# A nanobody on the strand surface of trigger factor

The binder covers a surface of trigger factor from Rhodobacterales built mainly from β-strands, where aromatic and aliphatic side chains are bordered by histidines and loops bearing charged residues. The nanobody meets it through CDR3, CDR1 and some framework. Structures and changes in binding alike are computational predictions, not observations.

Target sequence: MLEGAWTLTRTISHADGAEHRFDGTAVFRWDVSGLIQDEEGVLSATDGRPGLRATRRYLWREDRKTVDILFEDGRPFHSIPLGVDRPEAVHECPPDTYRVAYDFGDPAAWTARWHVSGPRKDYVMKSRYRRAPGASAAG

Starting nanobody: QVQLVESGGGLVQPGGRLRLSCAASGFKSDDLIMQWYRQSPGTERELVAAIGLSTGKTDYGDSVKGRFTISRDNAKTTVYLEMNSLKPEDTATYYCSAGGPLITYWGRGTQVTVSS

Here is the predicted structure of the unmutated complex.
């Protein structure tokens, strides 16, 4: 389903007009406790200079009718229903709210749209995951 | 332009002290969690210490509790790692990271070597 390698592209758009782009990969792999999502890539500034390396790990645990998505240390992040093409969820991290809308309608190219809002935050992060081609880019 | 710049690494004898700094710039939010990780060749990255910039709350890895102290200077968006009673097993590249629930940014790292 999600297992395997994905090309990951992402934009981060702030309410003040600032925009950042990210290019990288996501790998979903099975472990003894469930599915591990590992993301890695580079944040690029609009001026073309190389940006910072960026990463993220989440754990996905299937439970009857839902998938629980956890931070890498096992703390709860959010949950989505199984078998729904466009699930949504909310994570409260007071004073901030993290709202996600997934689109799994195309199994080869899915998206996650995060809206993060709070007293000092207002940004949208759009992530696009596309199945990675085989290892044709050797060299 | 988002940047994380580590400094303060070097060579020190066992029992010695070092102070690492990580300066953050270009971030649009002051509600960051900033962390120090370390990695030796052939090992996985290990959390050393963490501090929330808005809360001041700290956390430490078990191997460094009582020896290392993380602190912040929010006026400069800088965190510090005071490393005391250094041991050869503290030898590693130390990385500063910053972020929140959706993404973690990494600095380039600074080398700490503890050797007699």
């Amino acid at each position: 389903m999600l297992e395997g390698a994905w090309t990951l592209t992402r934009t981060i758009s702030h309410a003040d007009g600032a925009e950042h782009r990210f290019d990288g990969t996501a790998v979903f792999r099975w472990d003894v406790s469930g599915l591990i999502q590992d993301e890695e890539g580079v944040l690029s500034a609009t001026d073309g200079r190389p940006g910072l390396r960026a990463t993220r790990r989440y754990l996905w645990r299937e439970d009857r009718k839902t998938v629980d998505i956890l931070f890498e240390d096992g703390r709860p992040f959010h949950s989505i229903p199984l078998g729904v093409d466009r699930p949504e969820a909310v994570h409260e991290c007071p004073p901030d709210t993290y709202r996600v809308a997934y689109d799994f309608g195309d199994p080869a190219a899915w998206t996650a749209r995060w809206h993060v809002s709070g007293p000092r935050k207002d940004y949208v992060m759009k992530s696009r995951y596309r199945r990675a081609p085989g290892a044709s880019a050797a060299g | 332009q988002v940047q994380l710049v580590e400094s303060g690494g070097g060579l020190v004898q066992p029992g010695g002290r070092l102070r690492l700094s990580c300066a953050a710039s270009g971030f649009k939010s002051d509600d960051l969690i900033m962390q120090w990780y370390r990695q030796s060749p052939g090992t996985e990255r290990e959390l050393v210490a963490a501090i929330g910039l808005s809360t001041g709350k700290t956390d430490y890895g078990d191997s460094v509790k009582g020896r290392f102290t993380i602190s912040r200077d929010n006026a400069k968006t800088t965190v510090y790692l005071e490393m005391n009673s250094l041991k050869p097993e503290d030898t590693a590249t130390y990385y500063c990271s910053a972020g929140g629930p959706l993404i973690t940014y990494w600095g380039r790292g600074t080398q700490v070597t503890v050797s007699s």

Numbering is sequential along each chain, not by an antibody scheme. Every replacement is in the binder, and each design is compared with the parent sequence, the best one so far.

## CDR3 and the strand surface

The first design is Pro101Leu + Leu102Ile. Pro101 hydrogen-bonds through its backbone to target Tyr58 and rests on target Phe71, Phe77 and Tyr98, while Leu102 meets target Phe77, Tyr98, Trp114 and Met125. Grafting the pair onto the parent sequence greatly loosens its predicted grip. No reliable pose emerges, but hydrophobicity alone seems insufficient in this aromatic patch.

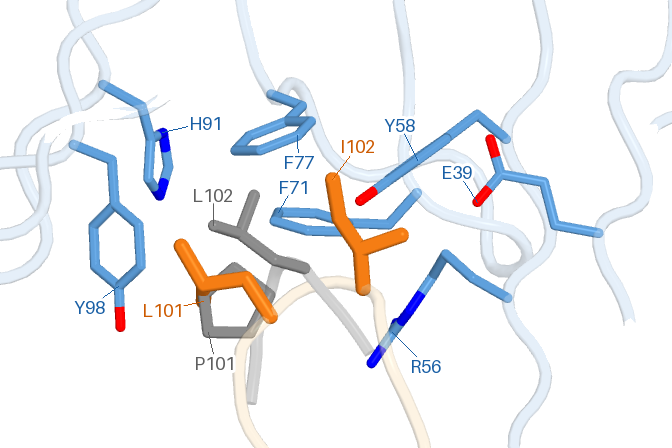
Pro101Leu + Leu102Ile overlaid on the parent pose near target Tyr58, Phe77 and Tyr98, with old side chains gray, new ones orange and target residues blue. Here and below, any dashes link polar atoms that lie close in one sampled model; the description keeps to bonds found in a majority of the models.

In Ile103Arg + Tyr105His, the isoleucine lies against target Phe22 and Ala54, its backbone bonded to target Arg56, and the tyrosine covers target Leu43, Leu52 and Ala54. This variant is likely to bind far less avidly than the parent sequence. Its placement is uncertain; plausibly, polar groups suit these greasy neighbours poorly.

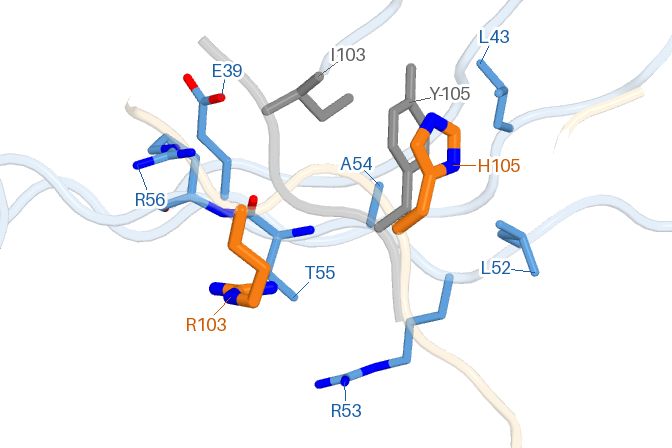
Ile103Arg + Tyr105His overlaid on the parent pose near target Leu43, Leu52 and Ala54.

Phe27Asn + Asp30Glu + Ile103Pro + Tyr105Phe alters the same two positions, along with Phe27, which grazes target Leu52, and Asp30, which pairs with target Arg120. Applied together, they yield a much looser binder in the model, with no dependable pose. Proline removes a backbone NH and could disturb the pairing of CDR3 with the target strand, though no replacement is isolated.

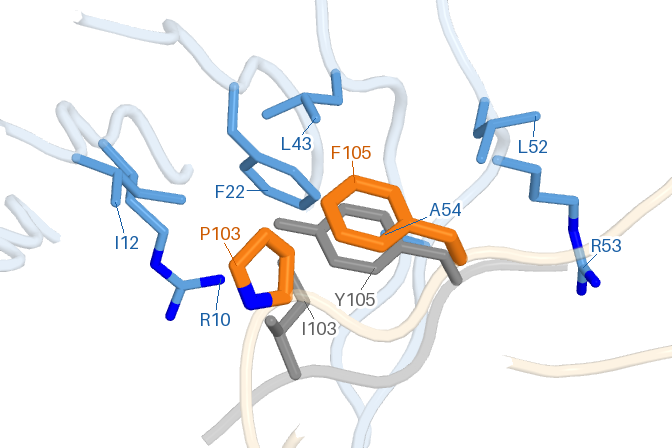
Ile103Pro + Tyr105Phe overlaid on the parent pose near target Phe22, Leu52 and Ala54.

Lys28Arg + Ser29Thr + Leu102Val + Thr104Pro also spans both loops. Lys28 contacts target His14 and Asp16, Ser29 touches target Lys121, and Leu102 sits in the aromatic patch. Thr104 bonds to target Arg56 and pairs backbone to backbone with target Thr55. The binder ends up with far worse predicted binding and no settled orientation. Proline is again a suspect, since it fits strand pairing badly.

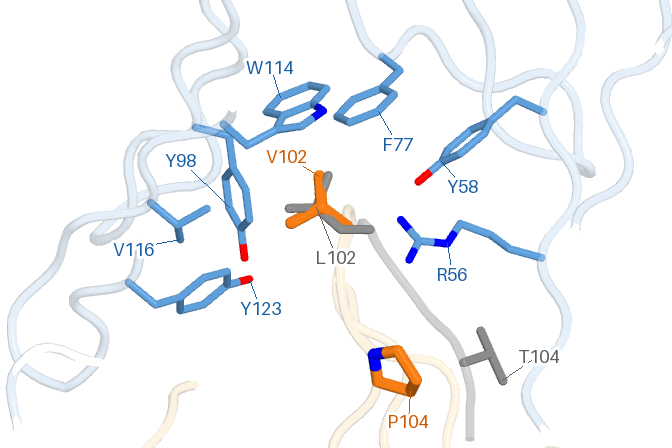
Leu102Val + Thr104Pro near target Arg56, Phe77 and Trp114.

Gly100Ala adds a methyl group to a residue whose backbone bonds to target Arg56. Grafting it onto the parent sequence loosens the computed grip. That bond survives, but binder Tyr105 leaves target Ala54, suggesting that the methyl nudges the loop.

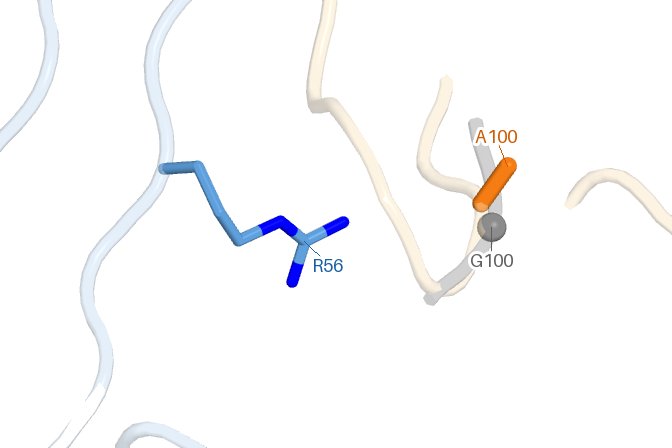
Gly100Ala beside target Arg56.

Next comes Lys28His + Ser54Asp + Ile103Asp + Thr104Asp. Lys28 pairs with target Asp16, binder Ser54 has no steady partner, and Ile103 and Thr104 run along target Ala54 to Arg56. The variant is expected to bind far less avidly, and the model cannot place it with confidence. A carboxylate at the nonpolar site of Ile103 may be costly, even with arginines nearby.

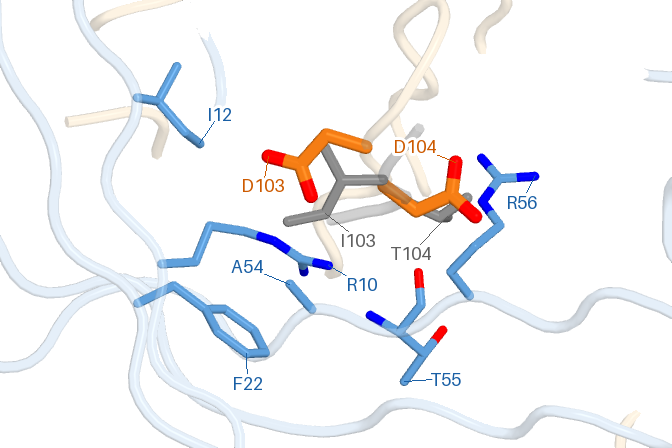
Ile103Asp + Thr104Asp overlaid on the parent pose near target Phe22, Thr55 and Arg56.

Asp30Leu + Gly99Tyr + Pro101Glu + Leu102Gln replaces the salt-bridge partner of target Arg120, a glycine without steady contacts, and both residues in the aromatic patch. The set yields a tighter predicted binder and becomes the parent sequence.

Glu101 now lies against target Ile12, His14 and Tyr123, hydrogen-bonding to the histidine. Gln102 bonds to target Tyr58 and Tyr123 while resting on target Tyr98 and Trp114. Tyr99 only brushes target Phe71, Leu30 has no steady partner, and binder Gly100 and Ile103 lose their backbone bonds to target Arg56. The loop may profit from reaching the polar groups of the aromatic residues, but the credit belongs to the whole set.

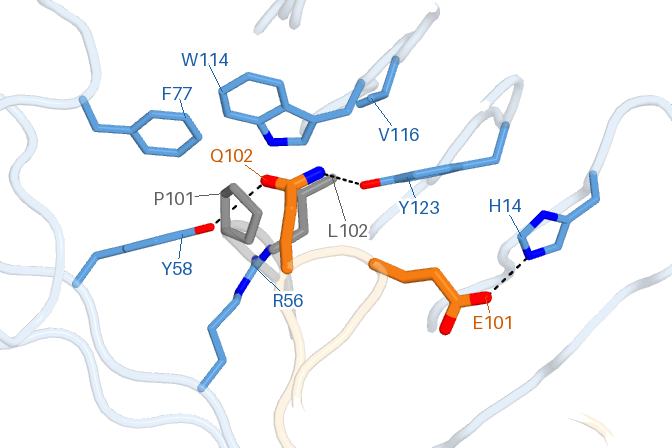
Pro101Glu + Leu102Gln near target His14, Tyr58, Trp114 and Tyr123.

## CDR1 and the charged rim

Lys28Arg alone changes a side chain now resting on target His14 and Ala18. The variant is likely to bind about as well as the parent sequence, which is kept. Arginine retains those contacts and pairs with target Asp16, but an exposed salt bridge may barely repay the water it displaces.

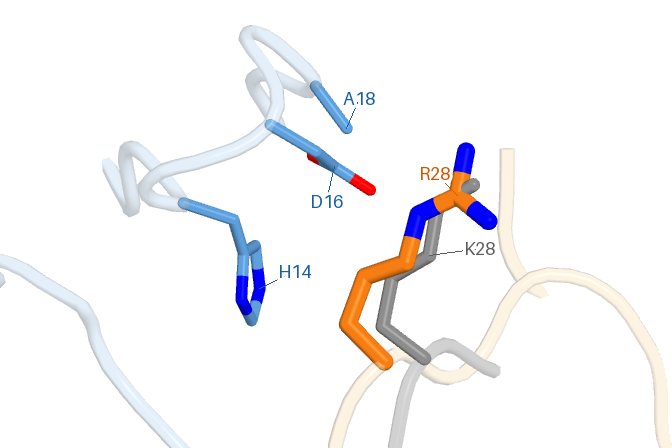
Lys28Arg near target His14, Asp16 and Ala18.

Lys28Arg + Ser29Glu combines that change with one at a serine that currently has no steady contact. Grafting both onto the parent sequence improves the predicted grip, and both are carried forward. Arg28 again pairs with target Asp16, Glu29 packs and forms a salt bridge with target Lys121, and binder Glu101 gains a bond to target His20. Since arginine alone made no difference, Glu29 probably drives the gain, perhaps with its help.

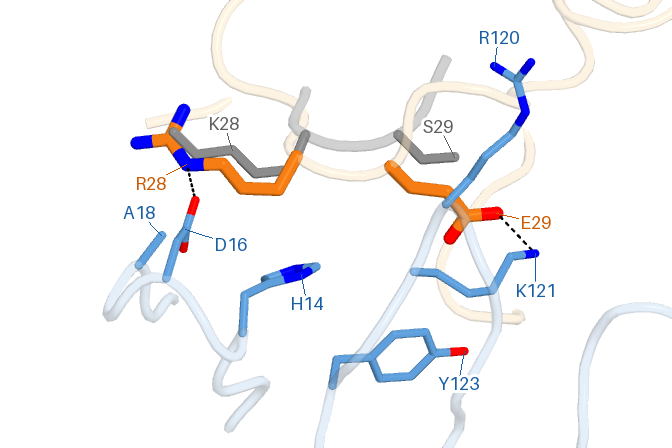
Lys28Arg + Ser29Glu near target His14, Asp16 and Lys121.

Asp31Gln neutralizes a residue that pairs with target Lys121 but also sits near the like charge of target Asp96. This variant is predicted to bind far less avidly. Gln31 finds no steady partner, binder Glu29 stops packing on the lysine, and binder Glu101 pairs with it instead. Asp31 apparently anchors the arrangement, which outweighs any repulsion.

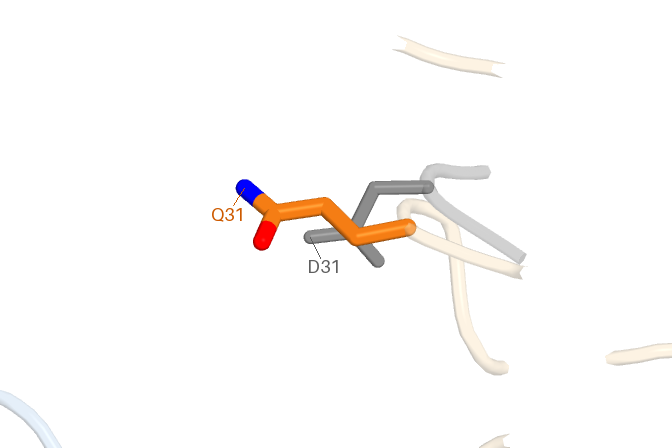
Asp31Gln, with the parent binder overlaid on the new pose.

## The strand edge and the aromatic patch

Thr104Lys changes a residue now held by its backbone pairing with target Thr55. In the model it yields a binder equivalent to the parent sequence and is not adopted. The pairing persists and lysine reaches target Glu72, while binder Glu101 loses target His20 and binder Ile103 loses target Arg10. Gains and losses may cancel.

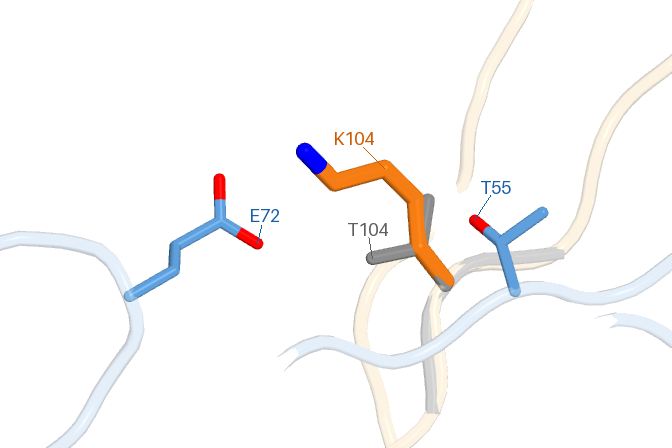
Thr104Lys beside target Thr55 and Glu72.

In Glu29Asp + Leu30Tyr + Glu101Tyr + Gln102Lys, the outgoing residues respectively pair with target Lys121, skim target Arg120, bond to target His14 and His20, and bond to target Tyr58 and Tyr123. Predicted binding ends up far worse, without a trustworthy pose. Burying lysine among aromatics could be responsible, as could the added bulk.

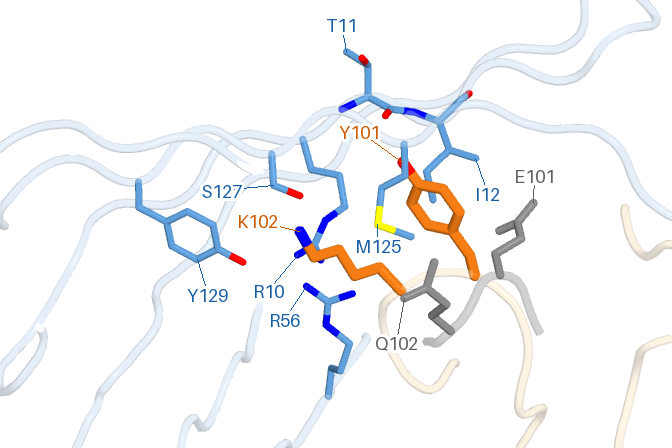
Glu101Tyr + Gln102Lys overlaid on the parent pose near target Ile12, Arg56 and Met125.

Phe27Tyr + Arg28Ile + Glu101Tyr + Thr104Trp touches the light contact with target Leu52, the salt bridge to target Asp16, the histidine bonds and the residue paired with target Thr55. Grafting on all four greatly weakens the computed grip and leaves the pose unresolved. Tyr101 is shared with the previous design, so crowding there is possible but unproven.

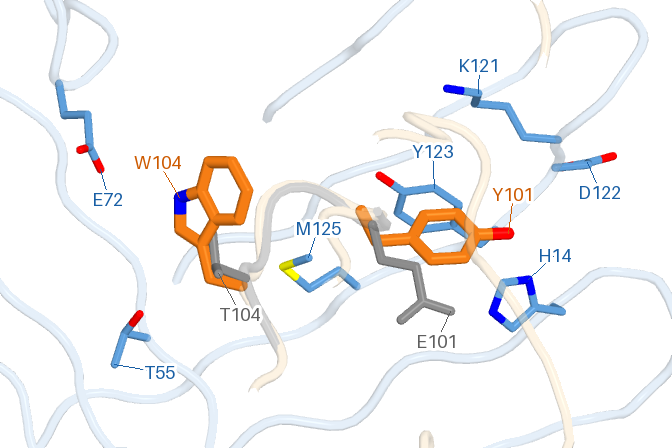
Glu101Tyr + Thr104Trp overlaid on the parent pose near target His14, Thr55 and Tyr123.

Glu101Val singles out the residue lying on target Ile12 and Tyr123 and bonded to the target histidines. The variant is likely to bind about as well as the parent sequence, which stays. Valine settles on target Phe71 and Tyr98, and backbone bonds to target Arg56 form from binder positions 100 and 101, though binder Gln102 loses target Tyr58. The loop seems to have two comparable arrangements.

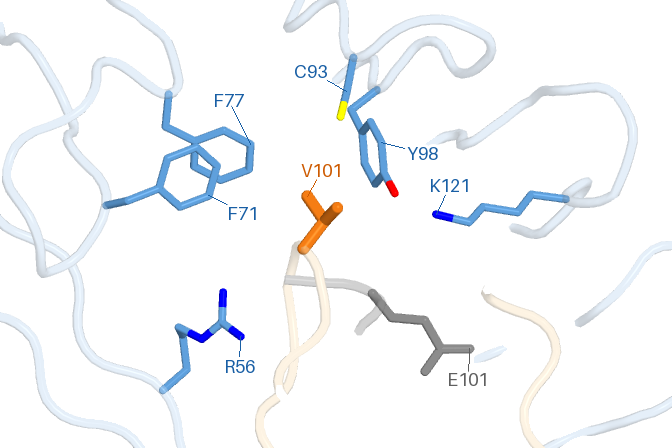
Glu101Val, with the parent overlaid on the new pose, near target Arg56, Phe71 and Tyr98.

## Around target Arg120 and Lys121

Glu29Gln removes the charge from a side chain that packs and pairs with target Lys121. It yields a tighter predicted binder and is carried forward. Gln29 keeps the packing without the salt bridge. Binder Leu30 and Asp31 now rest on target Arg120, with Leu30 also bonding to it backbone to backbone. Reach therefore seems to matter more than charge at position 29, and a neutral amide may let CDR1 sit closer.

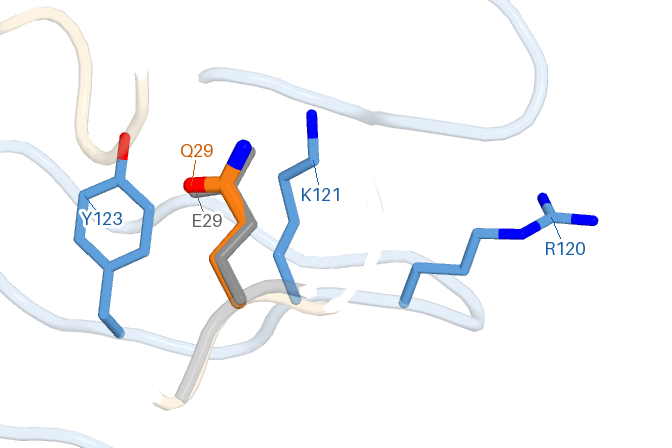
Glu29Gln near target Arg120, Lys121 and Tyr123.

As for Leu30His, which replaces that leucine on target Arg120, the binder ends up binding far worse in the prediction. Histidine only grazes the arginine, the backbone bond disappears, and binder Tyr105 loses a bond to target His20. Leucine probably fits the arginine's aliphatic stem better than a polar ring does.

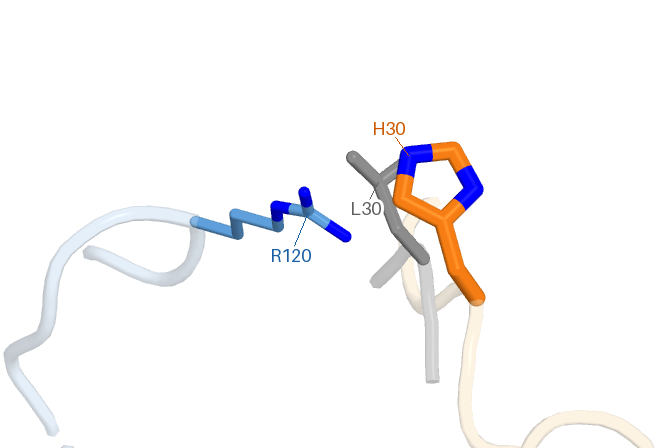
Leu30His beside target Arg120.

Arg28Tyr + Gln29Asn + Glu101Pro + Thr104Lys replaces partners of target Asp16, Lys121, the histidines and Thr55, respectively. Grafting them on greatly loosens the predicted grip. Tyr28 lies on target His14, Ala18 and His20 without a salt bridge, Asn29 still touches target Lys121, Pro101 sits on target Phe71 and Tyr98, and Lys104 reaches target Glu72. Binder Leu30 loses its backbone bond to target Arg120, so a displaced CDR1 may contribute.

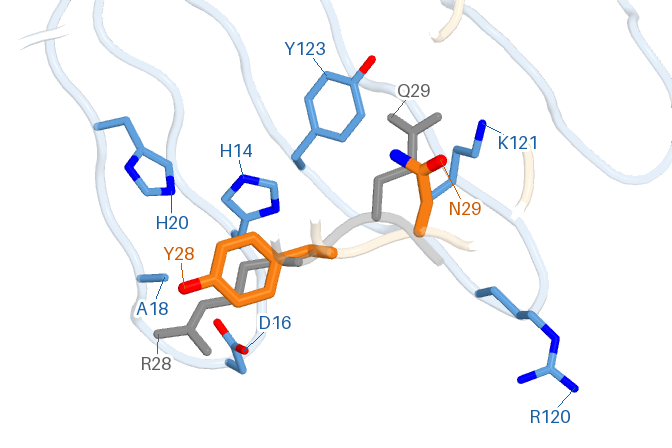
Arg28Tyr + Gln29Asn near target His14, Asp16, His20 and Lys121.

## The interface as a whole

The best design carries Lys28Arg + Ser29Gln + Asp30Leu + Gly99Tyr + Pro101Glu + Leu102Gln. It has a confidently modelled interface and is predicted to bind far better than the starting nanobody.

Final sequence: QVQLVESGGGLVQPGGRLRLSCAASGFRQLDLIMQWYRQSPGTERELVAAIGLSTGKTDYGDSVKGRFTISRDNAKTTVYLEMNSLKPEDTATYYCSAYGEQITYWGRGTQVTVSS

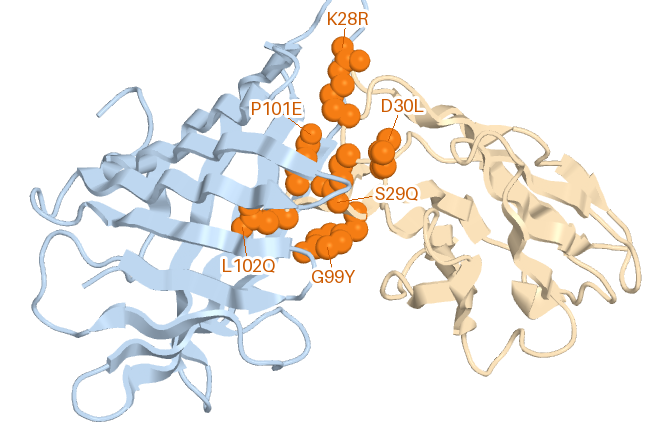
The final complex, target pale blue and binder pale orange, with side chains that differ from the start as orange spheres.

In CDR1, the predictions favor aspartate at 31 for target Lys121, leucine at 30 against target Arg120, and a long neutral side chain at 29. Arginine or lysine serves at 28, near target Asp16.

In CDR3, they favor glycine at 100, glutamate or valine at 101, and glutamine at 102 to reach the target's tyrosines. Binder Thr104 and Trp106 pair through their backbones with target Thr55 and Arg53, while binder Ile103 and Tyr105 cover the nonpolar surface around target Ala54. Position 104 also tolerates lysine.

The predictions argue most directly against glutamine at 31, histidine at 30 and alanine at 100. Proline at 103 or 104, charge at 103 and tyrosine at 101 also look best avoided, although they appear only alongside other replacements.